Side-chain replacements in a minibinder against a bacterial response regulator

The target was a bacterial two-component system response regulator.

Target sequence: MGNSLDQVVLLLAEDDDDDYFITVDALKEIGLDQCVRRVKDGEDLMNYLLHNPPYESPDSSPVPDLIFLDLNMPKKDGREALKEIKANESLKKIPIIIFTTSNSPDDIASTYKYGANSYIQKPDSFDQFISLFQTVQNYWLDKVKLPTSKN

Starting minibinder sequence: SMKEILLGLAIVFRILAIIVHEKDPDKKEEVKKFIEAGNALLSKAFGEEFDLDFLNEEDREQLREIYLKAGMPEEAADDHVEDLKEVAEELQ

All structures and effects described here are model predictions, and none has been checked by experiment.

1. The first variant combined I19M, K27N and G71D, and it ranked lower than the starting design, which remained the baseline. In the binder's first helix, Met19 lay against target Asp65 as isoleucine had. In the loops, the shorter Asn27 gave up lysine's contact with target Ser4, and Asp71 only grazed the target. Binder Leu16 and Lys33 also lost their packing against target Leu32 and Trp140, which may explain the decline, though no single replacement could be blamed.

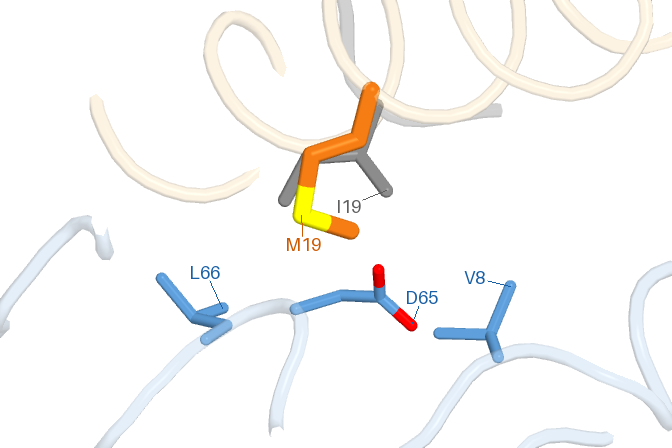
I19M near target Val8, Asp65 and Leu66, with the old side chain in gray, the new one in orange and target residues in blue. Each close-up shows one of several predicted models, with close polar atoms joined by dashes; a bond that most other predictions lack is treated as absent in the text.

2. With I15V, K33L and L41Q, predicted affinity fell sharply. The smaller Val15, in the first helix, rested on target Ile97 instead of Pro95. In the second helix, Leu33 met target Lys143 where lysine had lain against Trp140, and Gln41 stayed marginal. New backbone hydrogen bonds to target Tyr139 did not compensate, suggesting that the original packing was worth more.

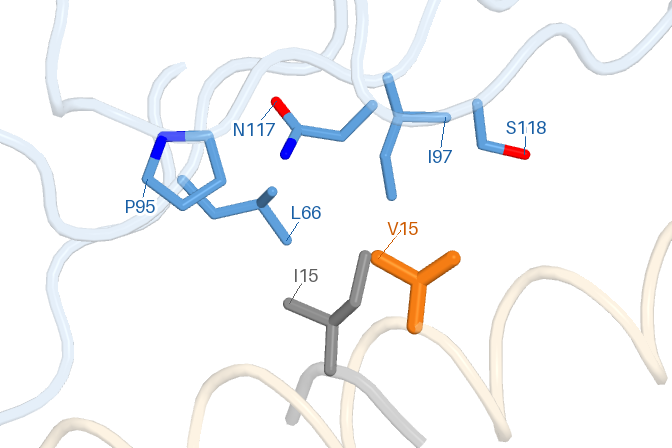
I15V with target Leu66, Pro95, Ile97, Asn117 and Ser118.

3. Together, L16T, K33L and E36D were predicted to be very harmful. The binder could not be placed reliably, so its new contacts were unknown. In the baseline, binder Leu16 and Lys33 had leaned on target Leu32 and Trp140, while Glu36 had no stable partner. A small, polar threonine plausibly suited the hydrophobic surface poorly, but its effect could not be separated from the others.

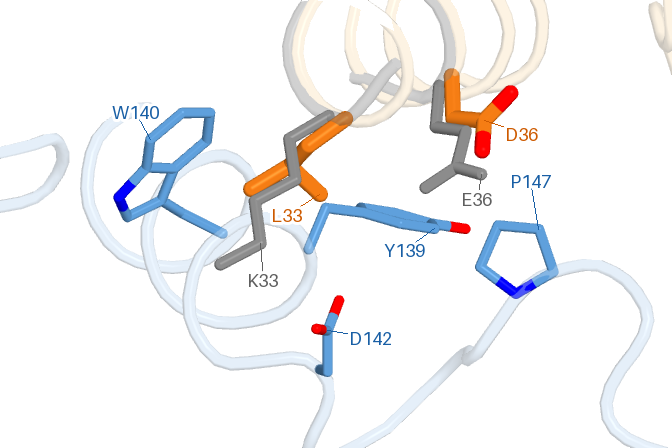
K33L and E36D, laid onto the baseline's pose, near target Tyr139, Trp140 and Asp142.

4. A variant carrying V12H, K33M and E49S ranked far lower. It too yielded no dependable binding arrangement. Val12, in the binder's first helix, had nestled against target Phe68 and Ile97, where a larger, more polar histidine would probably fit badly. Loop residue Glu49 had made no lasting contact, but replacing Lys33 beside target Trp140 may also have contributed.

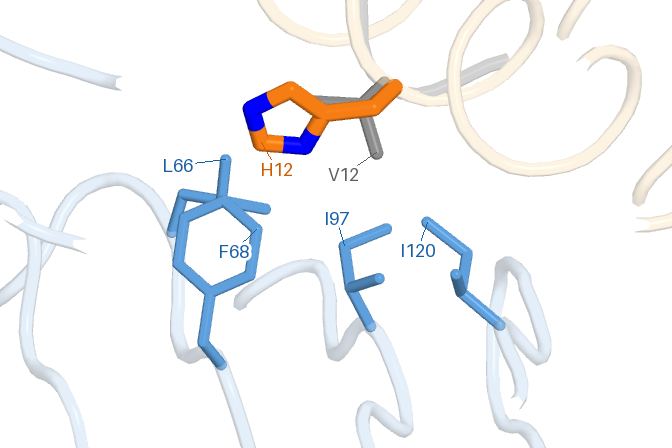
V12H, overlaid on the baseline's pose, with target Leu66, Phe68, Ile97 and Ile120.

5. Predicted affinity rose with the single replacement K44E. In the binder's second helix, Lys44 had only brushed target Thr135, whereas Glu44 packed against target Tyr139 and formed a hydrogen bond with it. A carboxylate is a good acceptor for a tyrosine hydroxyl, which offers a likely reason for the gain. Binder Leu16 also reached target Leu66. K44E was carried into the baseline.

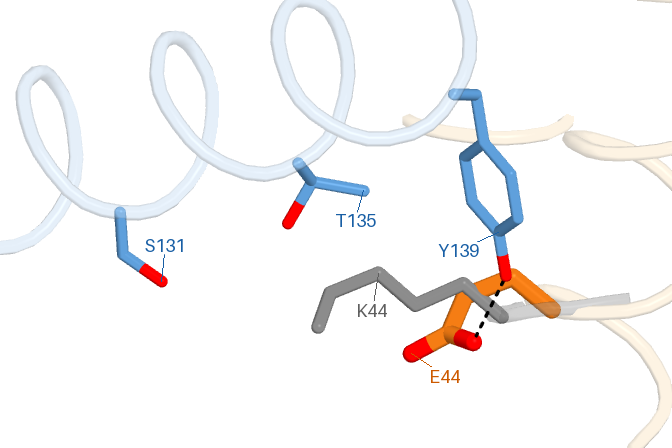
K44E beside target Ser131, Thr135 and Tyr139.

6. The predicted effect of I19Y, E30Y and K33L was strongly negative. No trustworthy model of the complex emerged. Binder Ile19 had fitted against target Val8, Asp65 and Leu66, a site that tyrosine may have overcrowded, while Glu30 had been peripheral. Once again a steep drop accompanied replacement of binder Lys33, although that change had never been made alone.

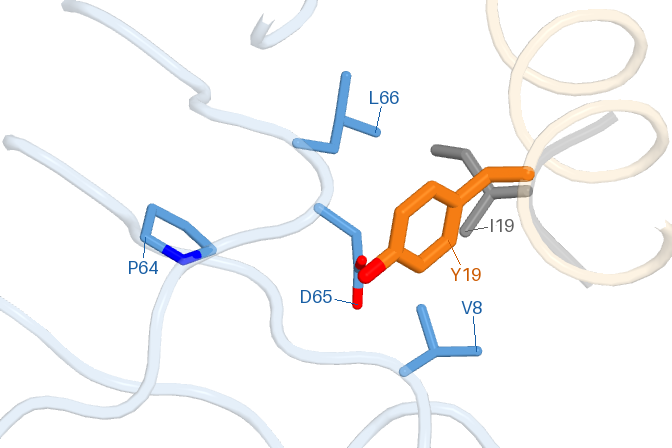
I19Y, superimposed on the baseline's pose, with target Val8, Pro64, Asp65 and Leu66.

7. K27F left predicted affinity about the same and was not kept. The lysine in this binder loop had donated a hydrogen bond to the backbone of target Gly2, while phenylalanine lay along Gly2, Asn3 and Ser4. Elsewhere, packing against target Leu66 and Asp65 diminished. The gains and losses may have cancelled, or contacts with the end of the target chain may have counted for little.

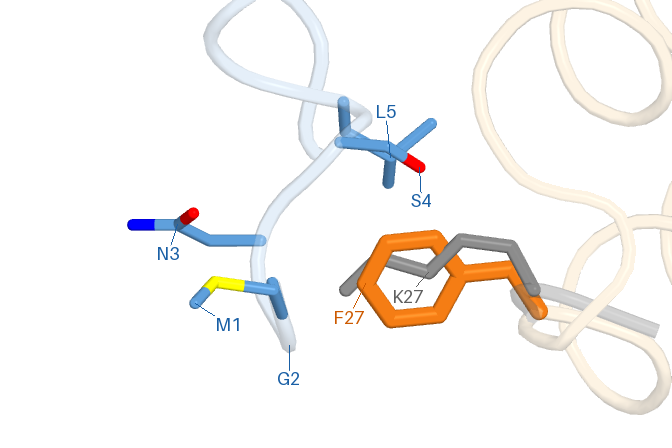
K27F alongside target residues Met1 to Leu5.

8. On its own, I19S was predicted to be harmful. Serine still touched target Asp65 but no longer reached the hydrophobic Val8 and Leu66, and the backbone hydrogen bond from binder Gly8 to target Ser118 disappeared. This isolated replacement suggested that position 19 needs nonpolar bulk, despite the charged aspartate next to it.

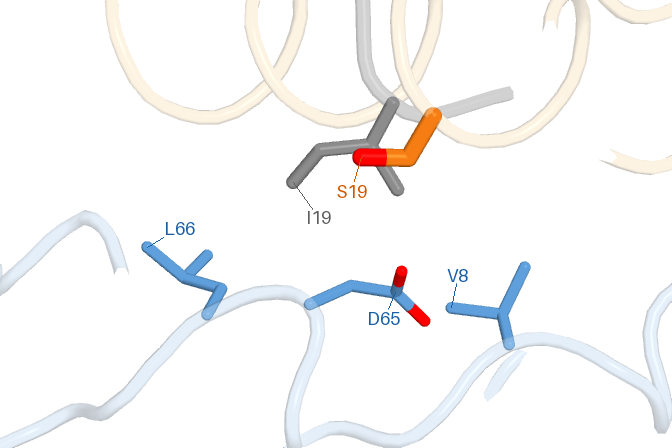
I19S with target Val8, Asp65 and Leu66.

9. The combination of D24N, K27N and A76V ranked higher. In the binder's fourth helix, Val76 reached target Asn117, where the smaller alanine had made no steady contact. In the loop, Asn27 hydrogen-bonded to target Ser4 in place of lysine's bond to Gly2, while Asn24 remained peripheral. Binder Ile15 and Ala37 gained packing against target Asn117 and Trp140, respectively. The broader interface probably helped, and all three replacements entered the baseline with their individual contributions unresolved.

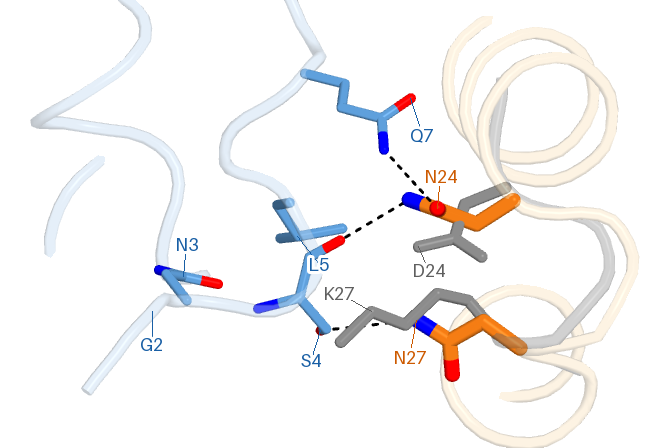
K27N and D24N near target Gly2, Ser4 and Gln7.

10. M72Y lowered predicted affinity. The methionine in this binder loop had only skimmed target Tyr112 and Asn117, whereas tyrosine packed against both and hydrogen-bonded to the Asn117 backbone. However, binder Ile15 lost its own contact with Asn117. The rigid ring may have displaced a more useful interaction, so a residue's new contacts should be weighed against what its neighbors lose.

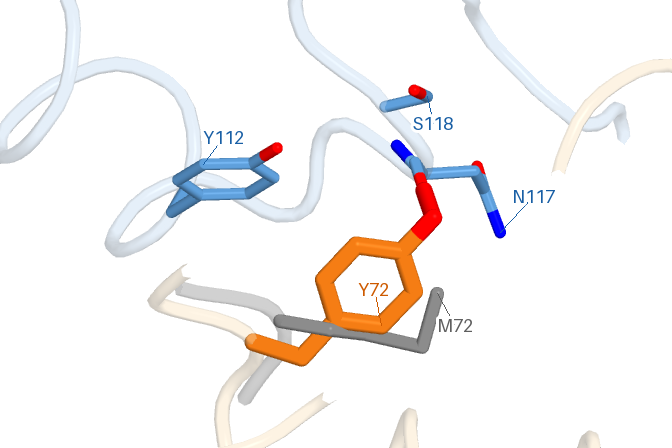
M72Y beside target Tyr112, Asn117 and Ser118.

11. A17G, L55R and P73S were jointly predicted to be helpful. Neither binder position 17, in the first helix, nor loop position 55 held the target before or after, and Ser73 touched target Tyr112 less than proline had. These local contacts did not explain the gain. An indirect adjustment was possible: binder Leu9 and Phe13 reached target Phe133 and Lys33 gained a backbone hydrogen bond to target Trp140, although binder Ile5 left target Leu132 and Glu44 left Tyr139. This variant became the baseline.

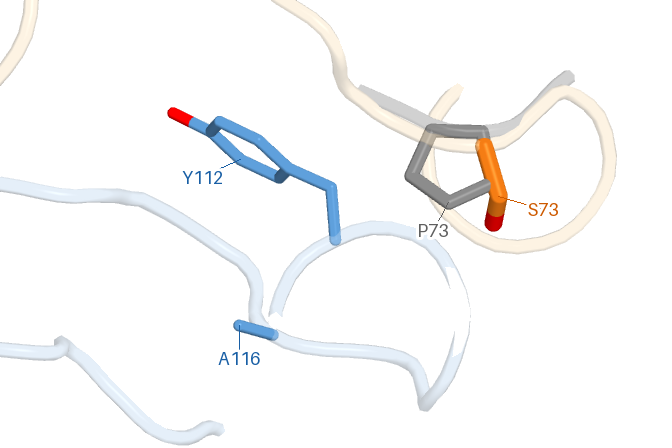
P73S with target Tyr112 and Ala116.

12. After I15F, predicted affinity fell steeply. Phenylalanine met the same target residues as isoleucine, Pro95 and Asn117, but the binder lost its recently gained Phe133 packing and Trp140 hydrogen bond, while regaining contacts with Leu132 and Tyr139. The larger ring may have nudged the first helix out of place, though the contacts alone did not account for so large a drop.

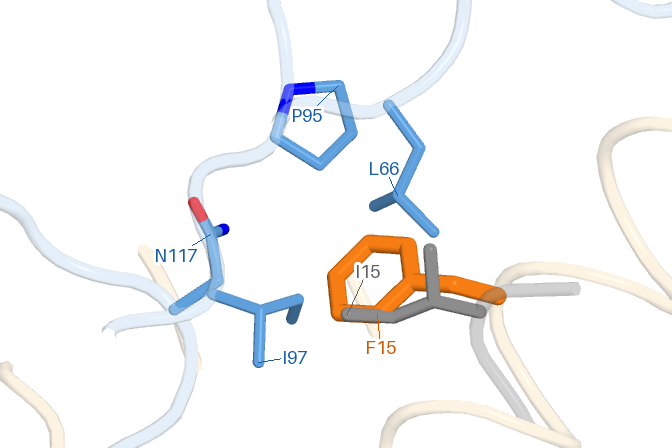
I15F among target Leu66, Pro95, Ile97 and Asn117.

13. For H21N, F34L and E36K, the predicted effect was negative. Phe34, in the binder's second helix, had spanned target Leu5, Leu32 and Trp140, but leucine scarcely reached even Trp140. Lys36 lost glutamate's faint contacts with target Tyr139 and Lys143, and position 21 stayed off the interface. Removal of the aromatic ring was a plausible cause, although the charge reversal near Lys143 could also have mattered.

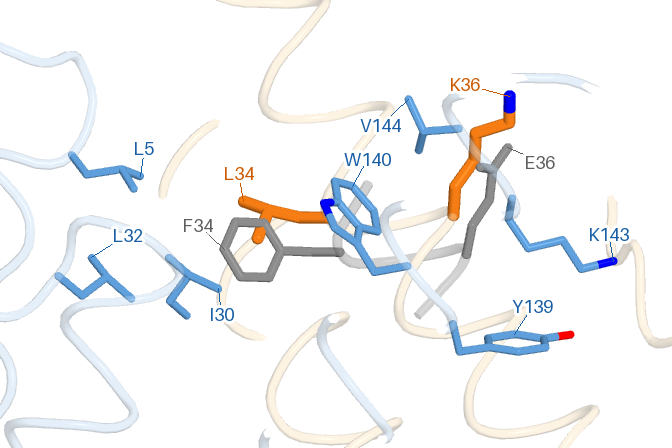
F34L and E36K with target Leu5, Leu32, Tyr139, Trp140 and Lys143.

14. The variant with N24Y, E30N and E36D ranked about level with the baseline and was not adopted. Binder Tyr24 traded a hydrogen bond to the target's Ser4 backbone for bonds to the Asp6 and Gln7 backbone, and lay against Leu5 and Gln7. Asn30 largely withdrew from target Leu5, and Asp36 remained marginal. The target Phe133 contacts and the Trp140 hydrogen bond vanished here too, so they appeared not to be essential.

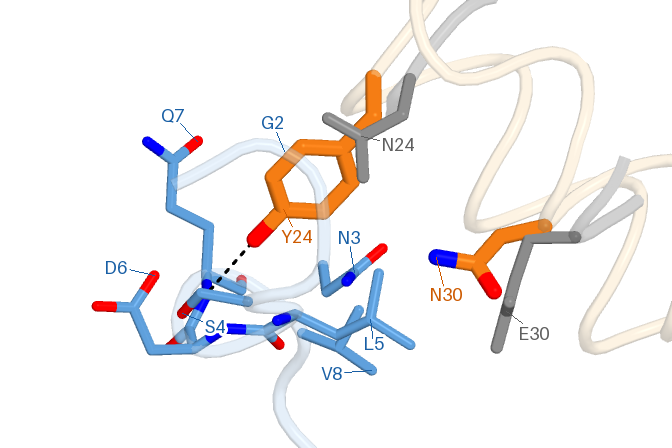
N24Y and E30N along target residues Gly2 to Val8.

15. Introducing L9S, F13L and V20A made predicted affinity fall. All three shortened side chains on the binder's first helix. Leu9 had packed against target Ile120, Leu132 and Phe133, whereas serine made only glancing contacts. Leu13 kept target Val136 but lost Ile30, Phe133 and Trp140, and Ala20 no longer reached Leu5. Thinner coverage of this hydrophobic surface was the likely cost.

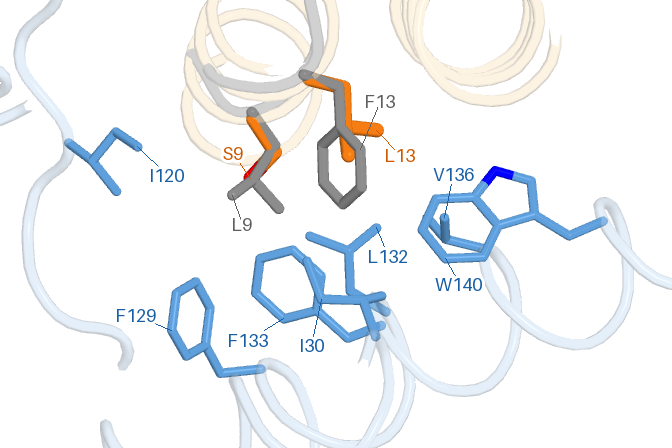
F13L and L9S facing target Ile30, Ile120, Leu132, Phe133, Val136 and Trp140.

16. F34Y was predicted to be harmless but brought no gain, so the baseline stood. Binder Tyr34 stayed against target Trp140 while losing Leu5 and Leu32. Compared with the variant containing F34L, this suggested that an aromatic ring against the tryptophan mattered more than contact with the two leucines.

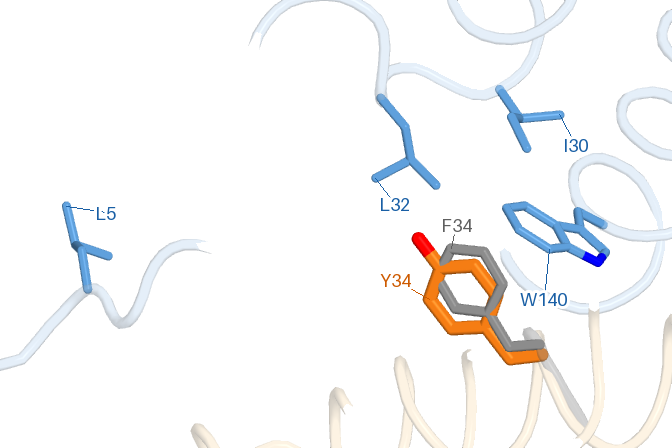
F34Y near target Leu5, Ile30, Leu32 and Trp140.

The best design overall was variant 11, which ranked far higher than the start and had a confidently predicted interface. It carried A17G, D24N, K27N, K44E, L55R, P73S and A76V.

Final sequence: SMKEILLGLAIVFRILGIIVHEKNPDNKEEVKKFIEAGNALLSEAFGEEFDLDFRNEEDREQLREIYLKAGMSEEVADDHVEDLKEVAEELQ

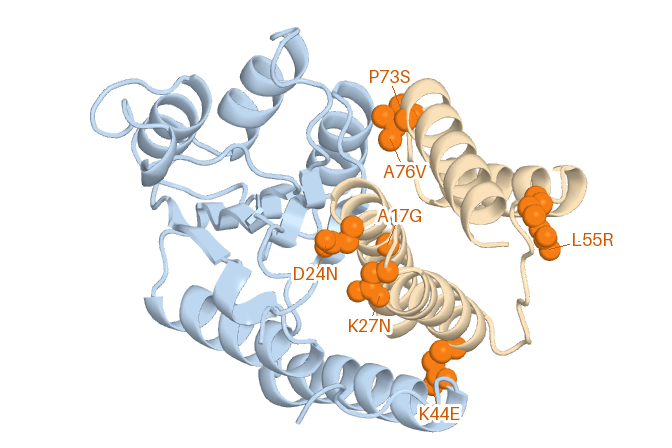
The whole final complex, with the target in pale blue, the binder in pale orange and side chains that differ from the start as orange spheres.

Against this target, the predictions favored a first helix with a hydrophobic face of well-matched side chains. Binder Leu9 and Phe13 covered the target patch around Leu132, Phe133 and Val136, Val12 met Phe68 and Ile97, and Leu16 met Leu32 and Leu66. Medium-sized, branched isoleucines suited binder position 15, beside target Pro95, and position 19, beside Val8. A backbone hydrogen bond from binder Gly8 to target Ser118 and a salt bridge from binder Lys23 to target Asp65 flanked this face.

In the second helix, the predictions favored phenylalanine or tyrosine at position 34 and, less certainly, lysine at 33, both against target Trp140. Binder Glu44 helped when introduced, although its bond to target Tyr139 did not persist. Binder Val76, part of a helpful combination, extended the interface to target Gly115 and Asn117.

The clearest things to avoid were a bulky ring at binder position 15, a small polar residue at 19 and tyrosine at 72. Combined replacements also argued against shrinking the hydrophobic face or making it polar. Aromatic residues at binder positions 24 and 27 added contacts near the start of the target chain without raising predicted affinity, so the predictions favored preserving the fit of the hydrophobic core over adding bulk at its rim.